The target was the UPF0102 protein plu4003 from Photorhabdus laumondii subsp. laumondii: MKIKKLTSYLLGRNYEAQAKLFLQKQGLSFIAANVKVHGGEIDLIMKDKQTWVFIEVRFRKSGQYGDALATITRSKRKKLLHAAAVWLFQRGECFETSSCRFDICAITGQQFEWLQNAFNQNEFTR

The starting binder was a nanobody (VHH): QVQLVETGGGLVQPGGSLRLSCAASGFTFSDYWIGWARQVPGKGLEWVSYILDDGIPLYQSSVKGRFTISRDNAKSTVYLQMNSLKPEDTAVYYCARSSFAGSGYSYGNGRAYWGQGTQVTVSS

Backbone model:
């Protein structure tokens, strides 16, 4: 407990690193952080068995948990989907042939909210 | 109805060139990423190249520098210029519409569509 709290404090405002550690404890394998590709960026990429997990990391100042998806604008969602598509293609994959999902990891103070499968590549309409 | 029709395949010697064309209909062409995939005998389907809705091309490393993808939105047509062809480029080439609609405001059904394919054979 003290070691976990101190580690989170030492990471400071590096929310991607905090999310990485949290998700690794949940069983995901780390692939990359702060990935920039044409037309977008991805905060965190993890692997859940054979599934690519593209993760938006959010920091919230309020002490209230809420619908983490509600804080993602349509434009940001489109940019994340775009970046994931480019990233997959560079590895010889695409949404149509790969097992992948999109998660949100929200950090409120020292608390984590992990919304799995927050949206998928085929639900970017409206 | 979405249709993708490939033409331009054929037999060519190593070092030769071919130009593939894909005529598209049944959707708002300019909203989508269009690409090429190929089926090599005994191997799975692999993506070769995309061209994004804004015209930016993406290439697999094995074809970068030899292949050039382009689109003509007025003609609803995608082209793949293949230069310096090698025997390992032998495959059935499929034109494909990505399930991702890049425009943000003109959402298709998000499904991938494939043409019937055109054979490219690179052999002495």
């Amino acid at each position: 407990m003290k070691i976990k709290k101190l580690t989170s404090y030492l990471l400071g405002r590096n929310y991607e690193a905090q999310a990485k550690l949290f998700l690794q404890k949940q069983g995901l394998s780390f692939i990359a952080a702060n990935v920039k590709v044409h037309g977008g960026e991805i905060d965190l990429i993890m692997k859940d068995k054979q599934t690519w997990v593209f993760i938006e990391v959010r920091f919230r100042k309020s002490g209230q948990y809420g619908d983490a998806l509600a804080t993602i604008t349509r434009s940001k969602r489109k940019k994340l989907l775009h970046a994931a598509a480019v990233w997959l293609f560079q590895r010889g994959e695409c949404f149509e042939t790969s097992s992948c999902r999109f998660d949100i990891c929200a950090i409120t103070g020292q608390q984590f909210e992990w919304l799995q499968n927050a949206f998928n590549q085929n639900e970017f309409t409206r | 109805q979405v249709q993708l029709v490939e033409t331009g395949g054929g037999l060519v010697q190593p070092g030769g060139s071919l130009r593939l064309s894909c005529a598209a209909s049944g959707f708002t062409f300019s909203d989508y990423w269009i690409g090429w995939a190929r089926q090599v005998p005994g191997k799975g389907l692999e993506w070769v190249s995309y061209i994004l809705d804004d015209g930016i091309p993406l290439y697999q490393s094995s074809v970068k520098g030899r292949f050039t993808i382009s689109r003509d939105n007025a003609k609803s047509t995608v082209y793949l210029q293949m230069n310096s062809l090698k025997p390992e480029d032998t495959a059935v080439y499929y034109c494909a519409r990505s399930s991702f609609a890049g425009s943000g405001y003109s959402y298709g059904n998000g499904r991938a569509y494939w043409g019937q394919g055109t054979q490219v054979t690179v052999s002495s």

Residues are numbered sequentially along each chain, not by an antibody scheme. The target site centred on a helix running from basic Arg74, Arg77 and Lys78 through Leu81, His82, Ala85, Val86 and Phe89, with loop residues such as His38, Phe95 and Glu96 nearby. All structures and outcomes here were computed, not measured. Each variant was made from the parent sequence, meaning the best design up to that point, and compared with it.

Introduced into the starting sequence, L58V produced a loss in predicted binding. The replacement shortened a hydrophobic side chain in CDR2. Neither version could be placed reliably on the target, so contacts could not explain the loss.

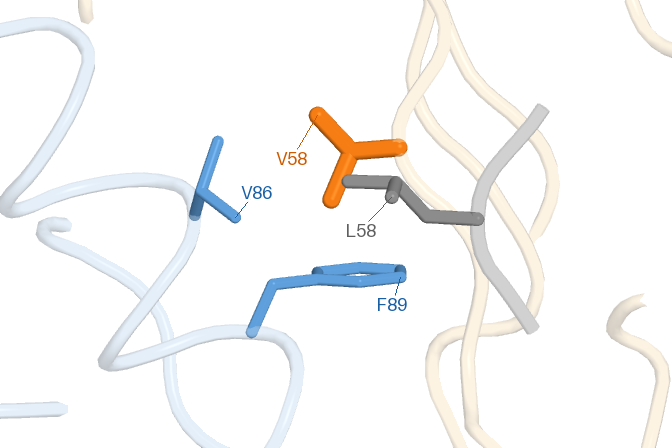
The L58V replacement, with the old side chain in gray, the new one in orange, and target Val86 and Phe89 in blue. Here and below, any dashes link polar atoms that lie close in one sampled model; the text counts only contacts that most of the models share.

For I56Y, the computed verdict was improved binding. The nanobody now settled into a defined pose, with Tyr56 of CDR2 resting against target His38. A flat aromatic ring probably suited the histidine better than branched isoleucine did. This variant became the parent sequence.

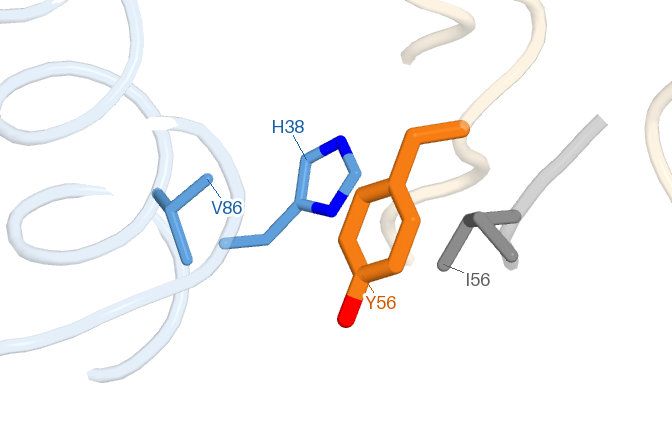
The I56Y replacement beside target His38 and Val86.

W33F brought a gain in predicted complex formation. In CDR1, Trp33 had lain against target Leu81, His82, Ala85 and Phe95, and Phe33 kept all but Leu81. The salt bridge from binder Asp53 to target Lys78 disappeared, as did packing of binder Gln60 and Tyr107 against target Gly92 and Phe124, respectively. These losses did not explain a gain, although the smaller ring may have fitted the largely hydrophobic patch more comfortably. W33F was carried forward.

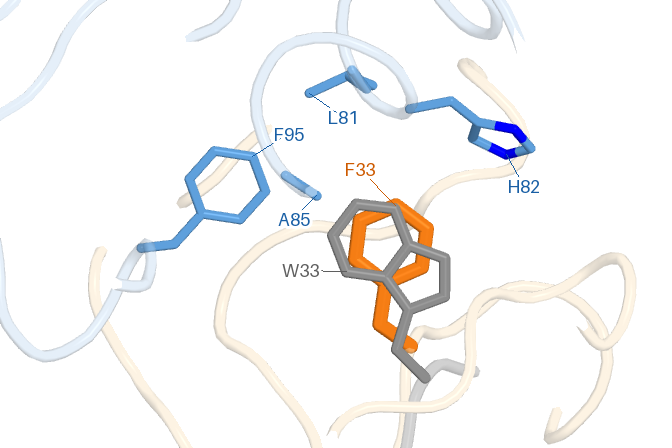
The W33F replacement with target Leu81, His82, Ala85 and Phe95.

Against the target, the Y105F variant was predicted to perform on par with the parent sequence. In CDR3, Tyr105 had both packed against and hydrogen-bonded to target Arg74. Without its hydroxyl, the ring lay against target Arg77 and Phe119 instead. Binder Gly104 lost its backbone hydrogen bond to target Arg77, but gains such as the restored salt bridge to target Lys78 may have compensated. The replacement was not kept.

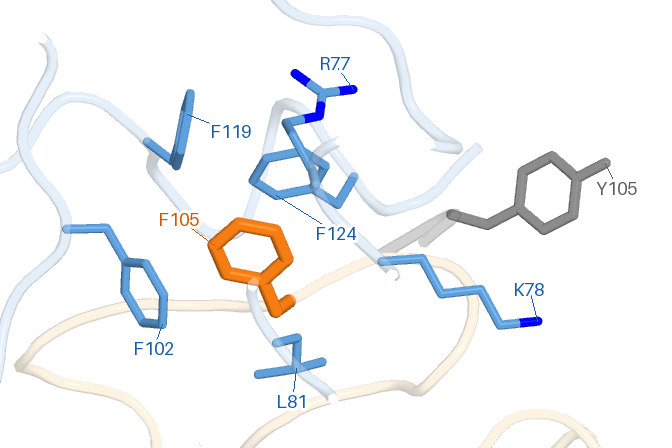
Y105F, with the old binder overlaid on the new pose, near target Arg77, Leu81 and Phe119.

For the G102E variant, predicted affinity held steady. Gly102 in CDR3 had only grazed the target helix, whereas glutamate reached target Arg74 and Lys78 and formed a salt bridge with the arginine. Meanwhile, binder Gly104 lost its bond to target Arg77, and binder Tyr105 its packing against target Arg74. The new charge pair apparently came at the expense of existing contacts, and glycine stayed.

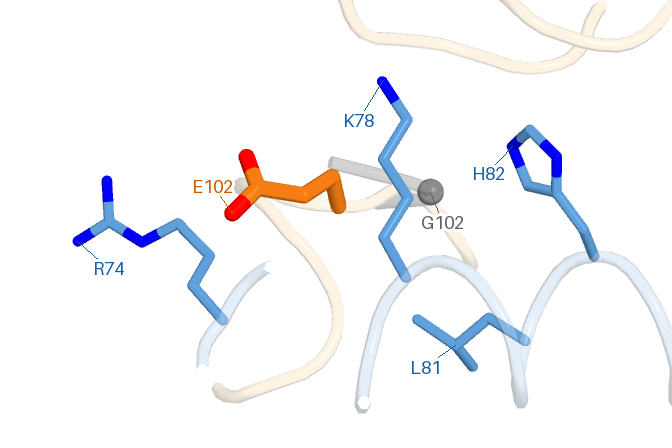
The G102E replacement with target Arg74, Lys78, Leu81 and His82.

D53T/S103E seemed to leave modelled affinity intact. Threonine at CDR2 position 53 preserved the hydrogen bond that aspartate had made to target His82. In CDR3, Glu103 only brushed target Arg74, to which the serine backbone had been bonded. A new hydrogen bond from binder Ser98 to target Glu96 may have helped offset this. Neither replacement was retained.

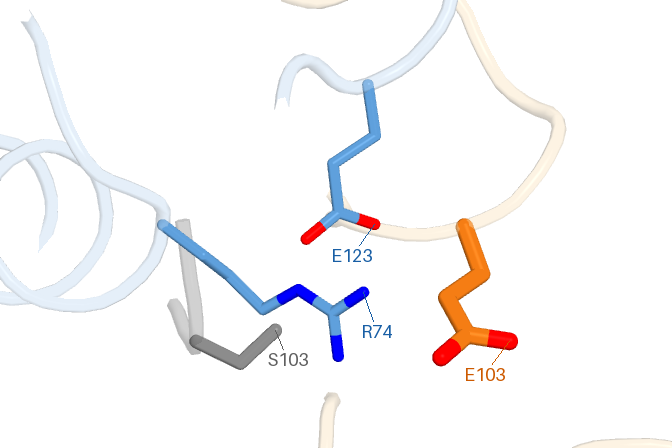
S103E, with the old binder overlaid on the new pose, near target Arg74 and Glu123.

Introduced into the parent sequence, F33V produced a loss in predicted binding. Phenylalanine had covered target His82, Ala85 and Phe95, while valine made no lasting contact and was probably too short to reach them. Polar contacts gained elsewhere did not make up the difference, and the binder kept Phe33.

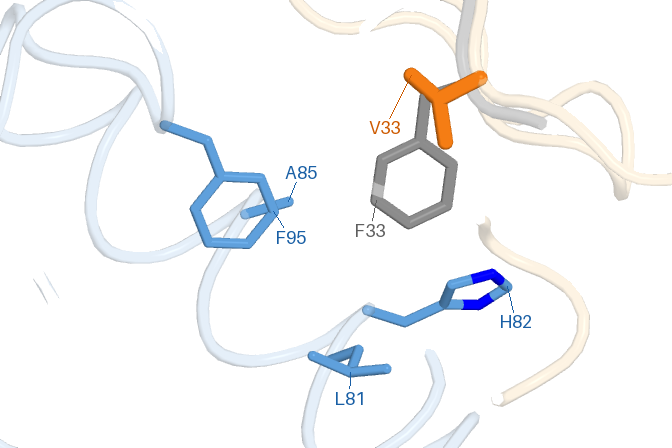
The F33V replacement facing target Leu81, His82, Ala85 and Phe95.

With Y105E, the computed verdict was steady binding. Glutamate still lay along target Arg74 and exchanged the tyrosine's hydrogen bond for a salt bridge. Charged groups pay a price for shedding water, which may explain why the pairing brought no net benefit. The parent sequence was unchanged.

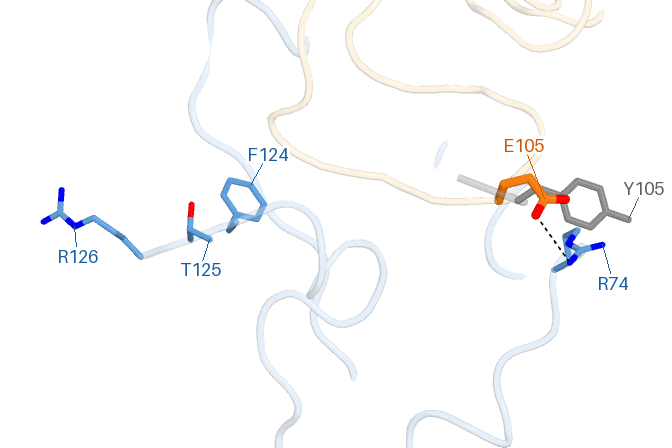
The Y105E replacement near target Arg74, Phe124, Thr125 and Arg126.

Y56F made no appreciable difference to predicted complex formation. Phenylalanine leaned on target His38 just as tyrosine had, suggesting that the ring mattered more than the hydroxyl. The binder retained Tyr56.

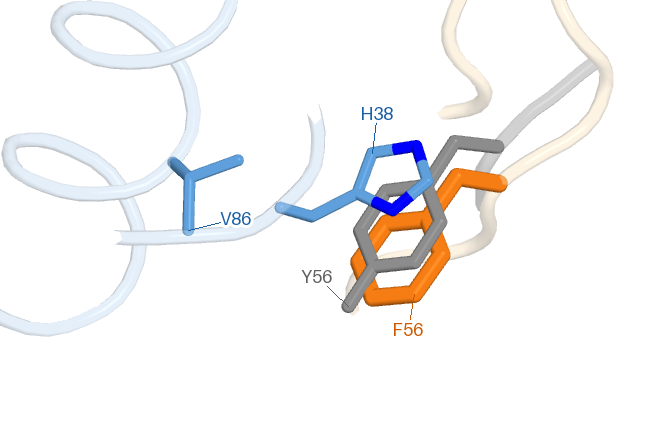
The Y56F replacement beside target His38 and Val86.

The T28W variant performed about as well as the parent sequence in the predictions. Neither threonine nor tryptophan at this CDR1 position held a contact with the target, and contacts elsewhere were both gained and lost. The added bulk apparently sat too far from the site to help, and it was not adopted.

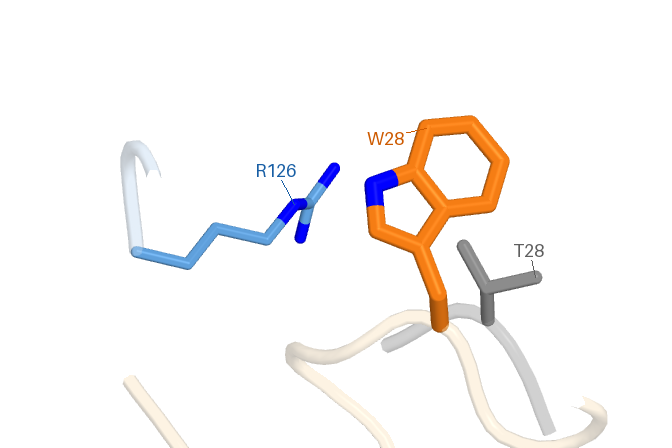
The T28W replacement with target Arg126.

For the D53Y/G104V variant, predicted affinity declined sharply. Binder Tyr53 gave up the hydrogen bond to target His82, instead packing against target Lys78 and bonding to its backbone. Binder Val104 lost the backbone bond that glycine had made to target Arg77, and the whole pose moved. A bulky ring may have crowded the helix, or valine may have restricted a turn in CDR3, but the two effects could not be separated. Both replacements were dropped.

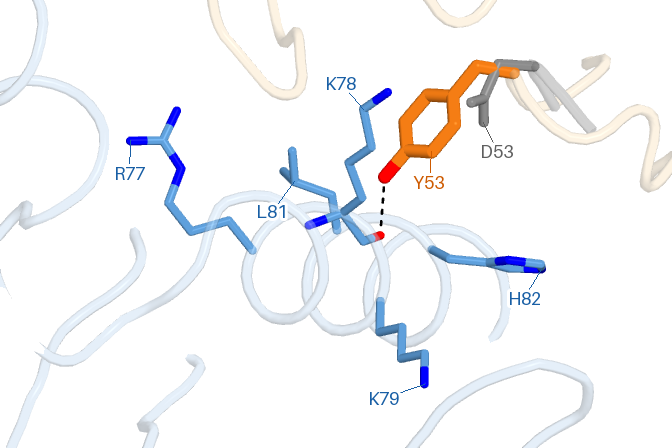
The D53Y replacement near target Arg77, Lys78, Leu81 and His82.

D54L seemed to diminish modelled affinity. Leucine at this CDR2 position kept the aspartate's contact with target His82 and added one with target Lys78, so the amount of packing did not account for the result. A small acidic side chain may simply have suited these histidine and lysine surroundings better than a hydrophobic one. Aspartate stayed.

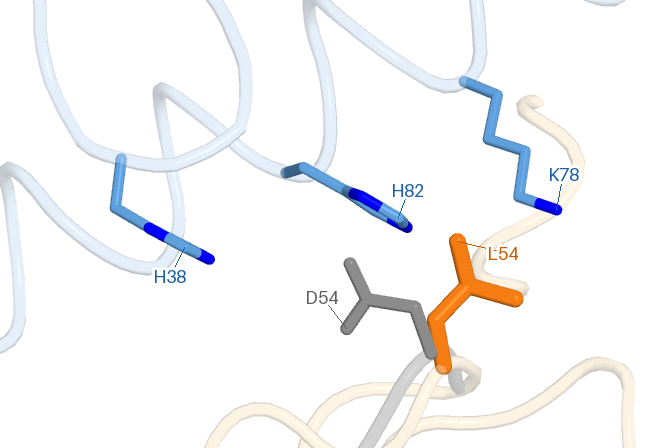
The D54L replacement with target His38, Lys78 and His82.

Placed in the parent sequence, Y105Q produced no net change in predicted binding. Glutamine only skimmed target Arg74 and Phe124, giving up the tyrosine's hydrogen bond and packing. Together with the phenylalanine and glutamate variants, this suggested that little depended on the tyrosine's hold on target Arg74. The replacement was not carried forward.

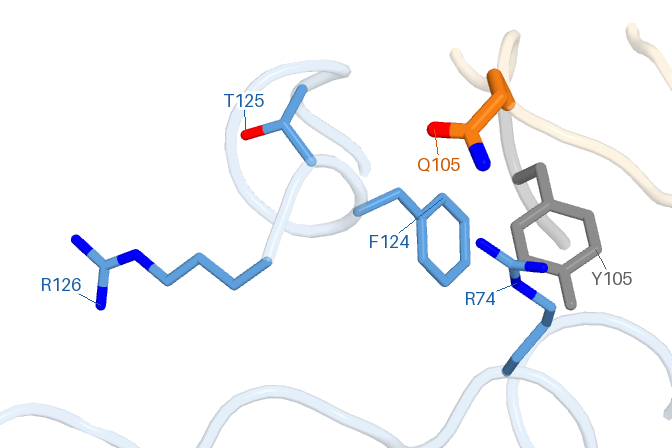
The Y105Q replacement near target Arg74, Phe124, Thr125 and Arg126.

For Y105R/Y107D, the computed verdict was improved binding. The local contacts did not explain it: binder Arg105 lay against target Arg74 despite their like charges, and binder Asp107 only grazed target Gln121, where tyrosine had packed against target Phe119 and Glu123. Elsewhere, binder Phe33 regained target Leu81, and framework Trp47 gained packing with target Glu93 and a hydrogen bond to target Thr97, although binder Ser99 lost its backbone bond to target Glu96. The altered CDR3 may have let the rest of the nanobody seat better. Neither replacement could be credited alone, and both entered the parent sequence.

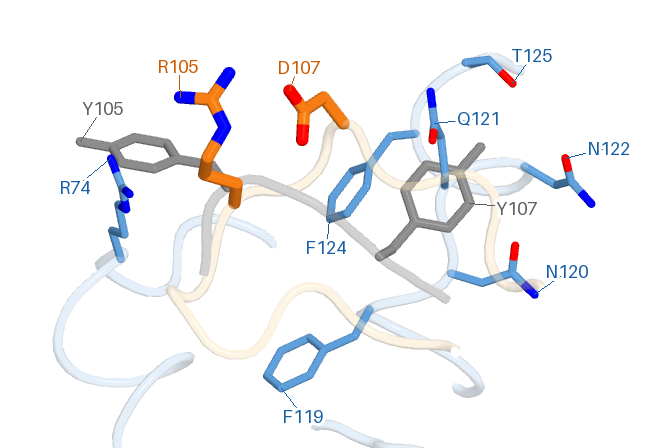
The Y105R/Y107D replacements near target Arg74, Phe119, Gln121 and Phe124.

F100I/S103G caused a large loss in predicted complex formation. Binder Phe100 in CDR3 had nestled among target Leu81, Phe95, Phe102 and Phe119, whereas isoleucine reached only Leu81 and Phe95. Binder Gly103 lost the backbone bond to target Arg74, and the contacts just gained by binder Phe33 and Trp47 disappeared. Poorer filling of the aromatic cluster was a plausible cause, though a more flexible loop could also have contributed. The pair was rejected.

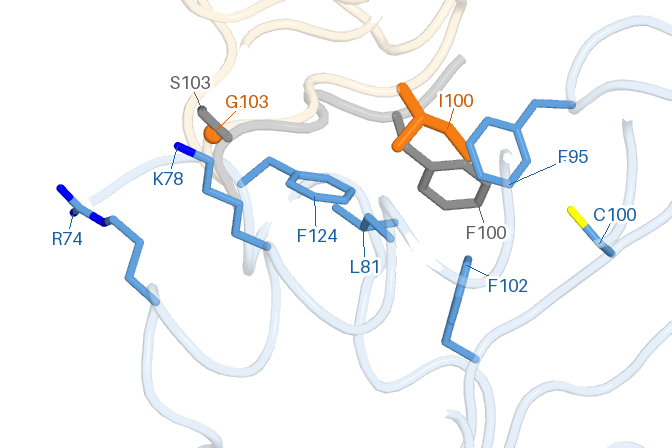
The F100I/S103G replacements with target Arg74, Leu81, Phe95 and Phe102.

The F33V variant, now made with Arg105 and Asp107 in the binder, was predicted to perform far worse than the parent sequence. Valine again failed to engage the target, leaving the patch formed by Leu81, His82, Ala85 and Phe95. This time the nanobody also shifted, with its Trp47 losing contacts to target Glu93 and Thr97 and its Tyr50 no longer packing against target Glu96. The ring appeared to support the wider interface, and phenylalanine was kept.

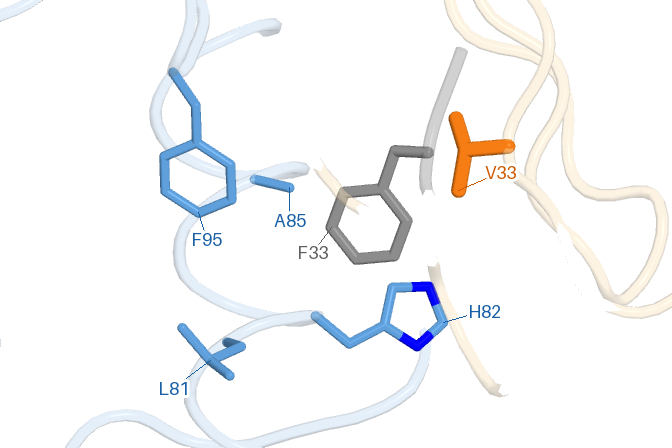
F33V in the binder carrying Arg105 and Asp107, with target Leu81, His82, Ala85 and Phe95.

The best design overall carried W33F/I56Y/Y105R/Y107D. It had a confidently modelled interface and ranked far above the start in predicted binding: QVQLVETGGGLVQPGGSLRLSCAASGFTFSDYFIGWARQVPGKGLEWVSYILDDGYPLYQSSVKGRFTISRDNAKSTVYLQMNSLKPEDTAVYYCARSSFAGSGRSDGNGRAYWGQGTQVTVSS

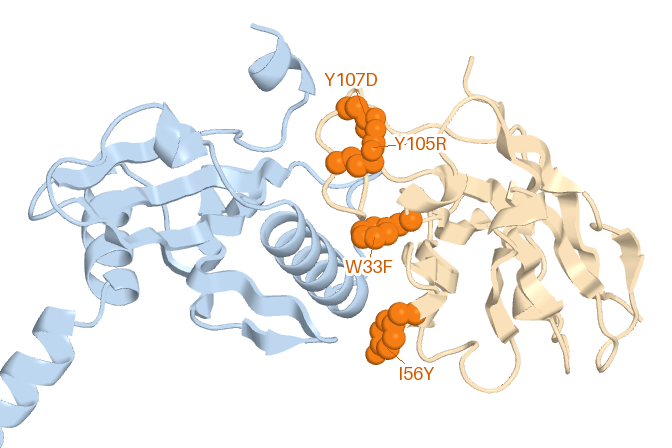
The final complex, with the target in pale blue, the binder in pale orange, and side chains that differ from the start as orange spheres.

Taken together, the predictions favored a binder that set aromatic rings against the target's hydrophobic surface around Leu81 and Phe95. At binder position 33, phenylalanine did better than either tryptophan or valine. Binder Phe100 extended to target Phe102 and Phe119, and either tyrosine or phenylalanine at binder position 56 served against target His38. The binder's Trp47, Tyr50 and Leu58 covered target Phe89, while its Trp47, Tyr50 and Trp114 met the target loop around Glu96.

Along the basic part of the helix, the predictions favored small binder residues: aspartate or threonine at 53 to bond with target His82, aspartate at 54, and a Gly102, Ser103, Gly104 stretch offering backbone hydrogen bonds. Binder positions 28 and 105 were tolerant, and Arg105 with Asp107 was favored as a pair, while new salt bridges to target Arg74 brought no predicted gain. The binder changes to avoid were valine at 33 or 58, leucine at 54, and the combinations D53Y/G104V and F100I/S103G.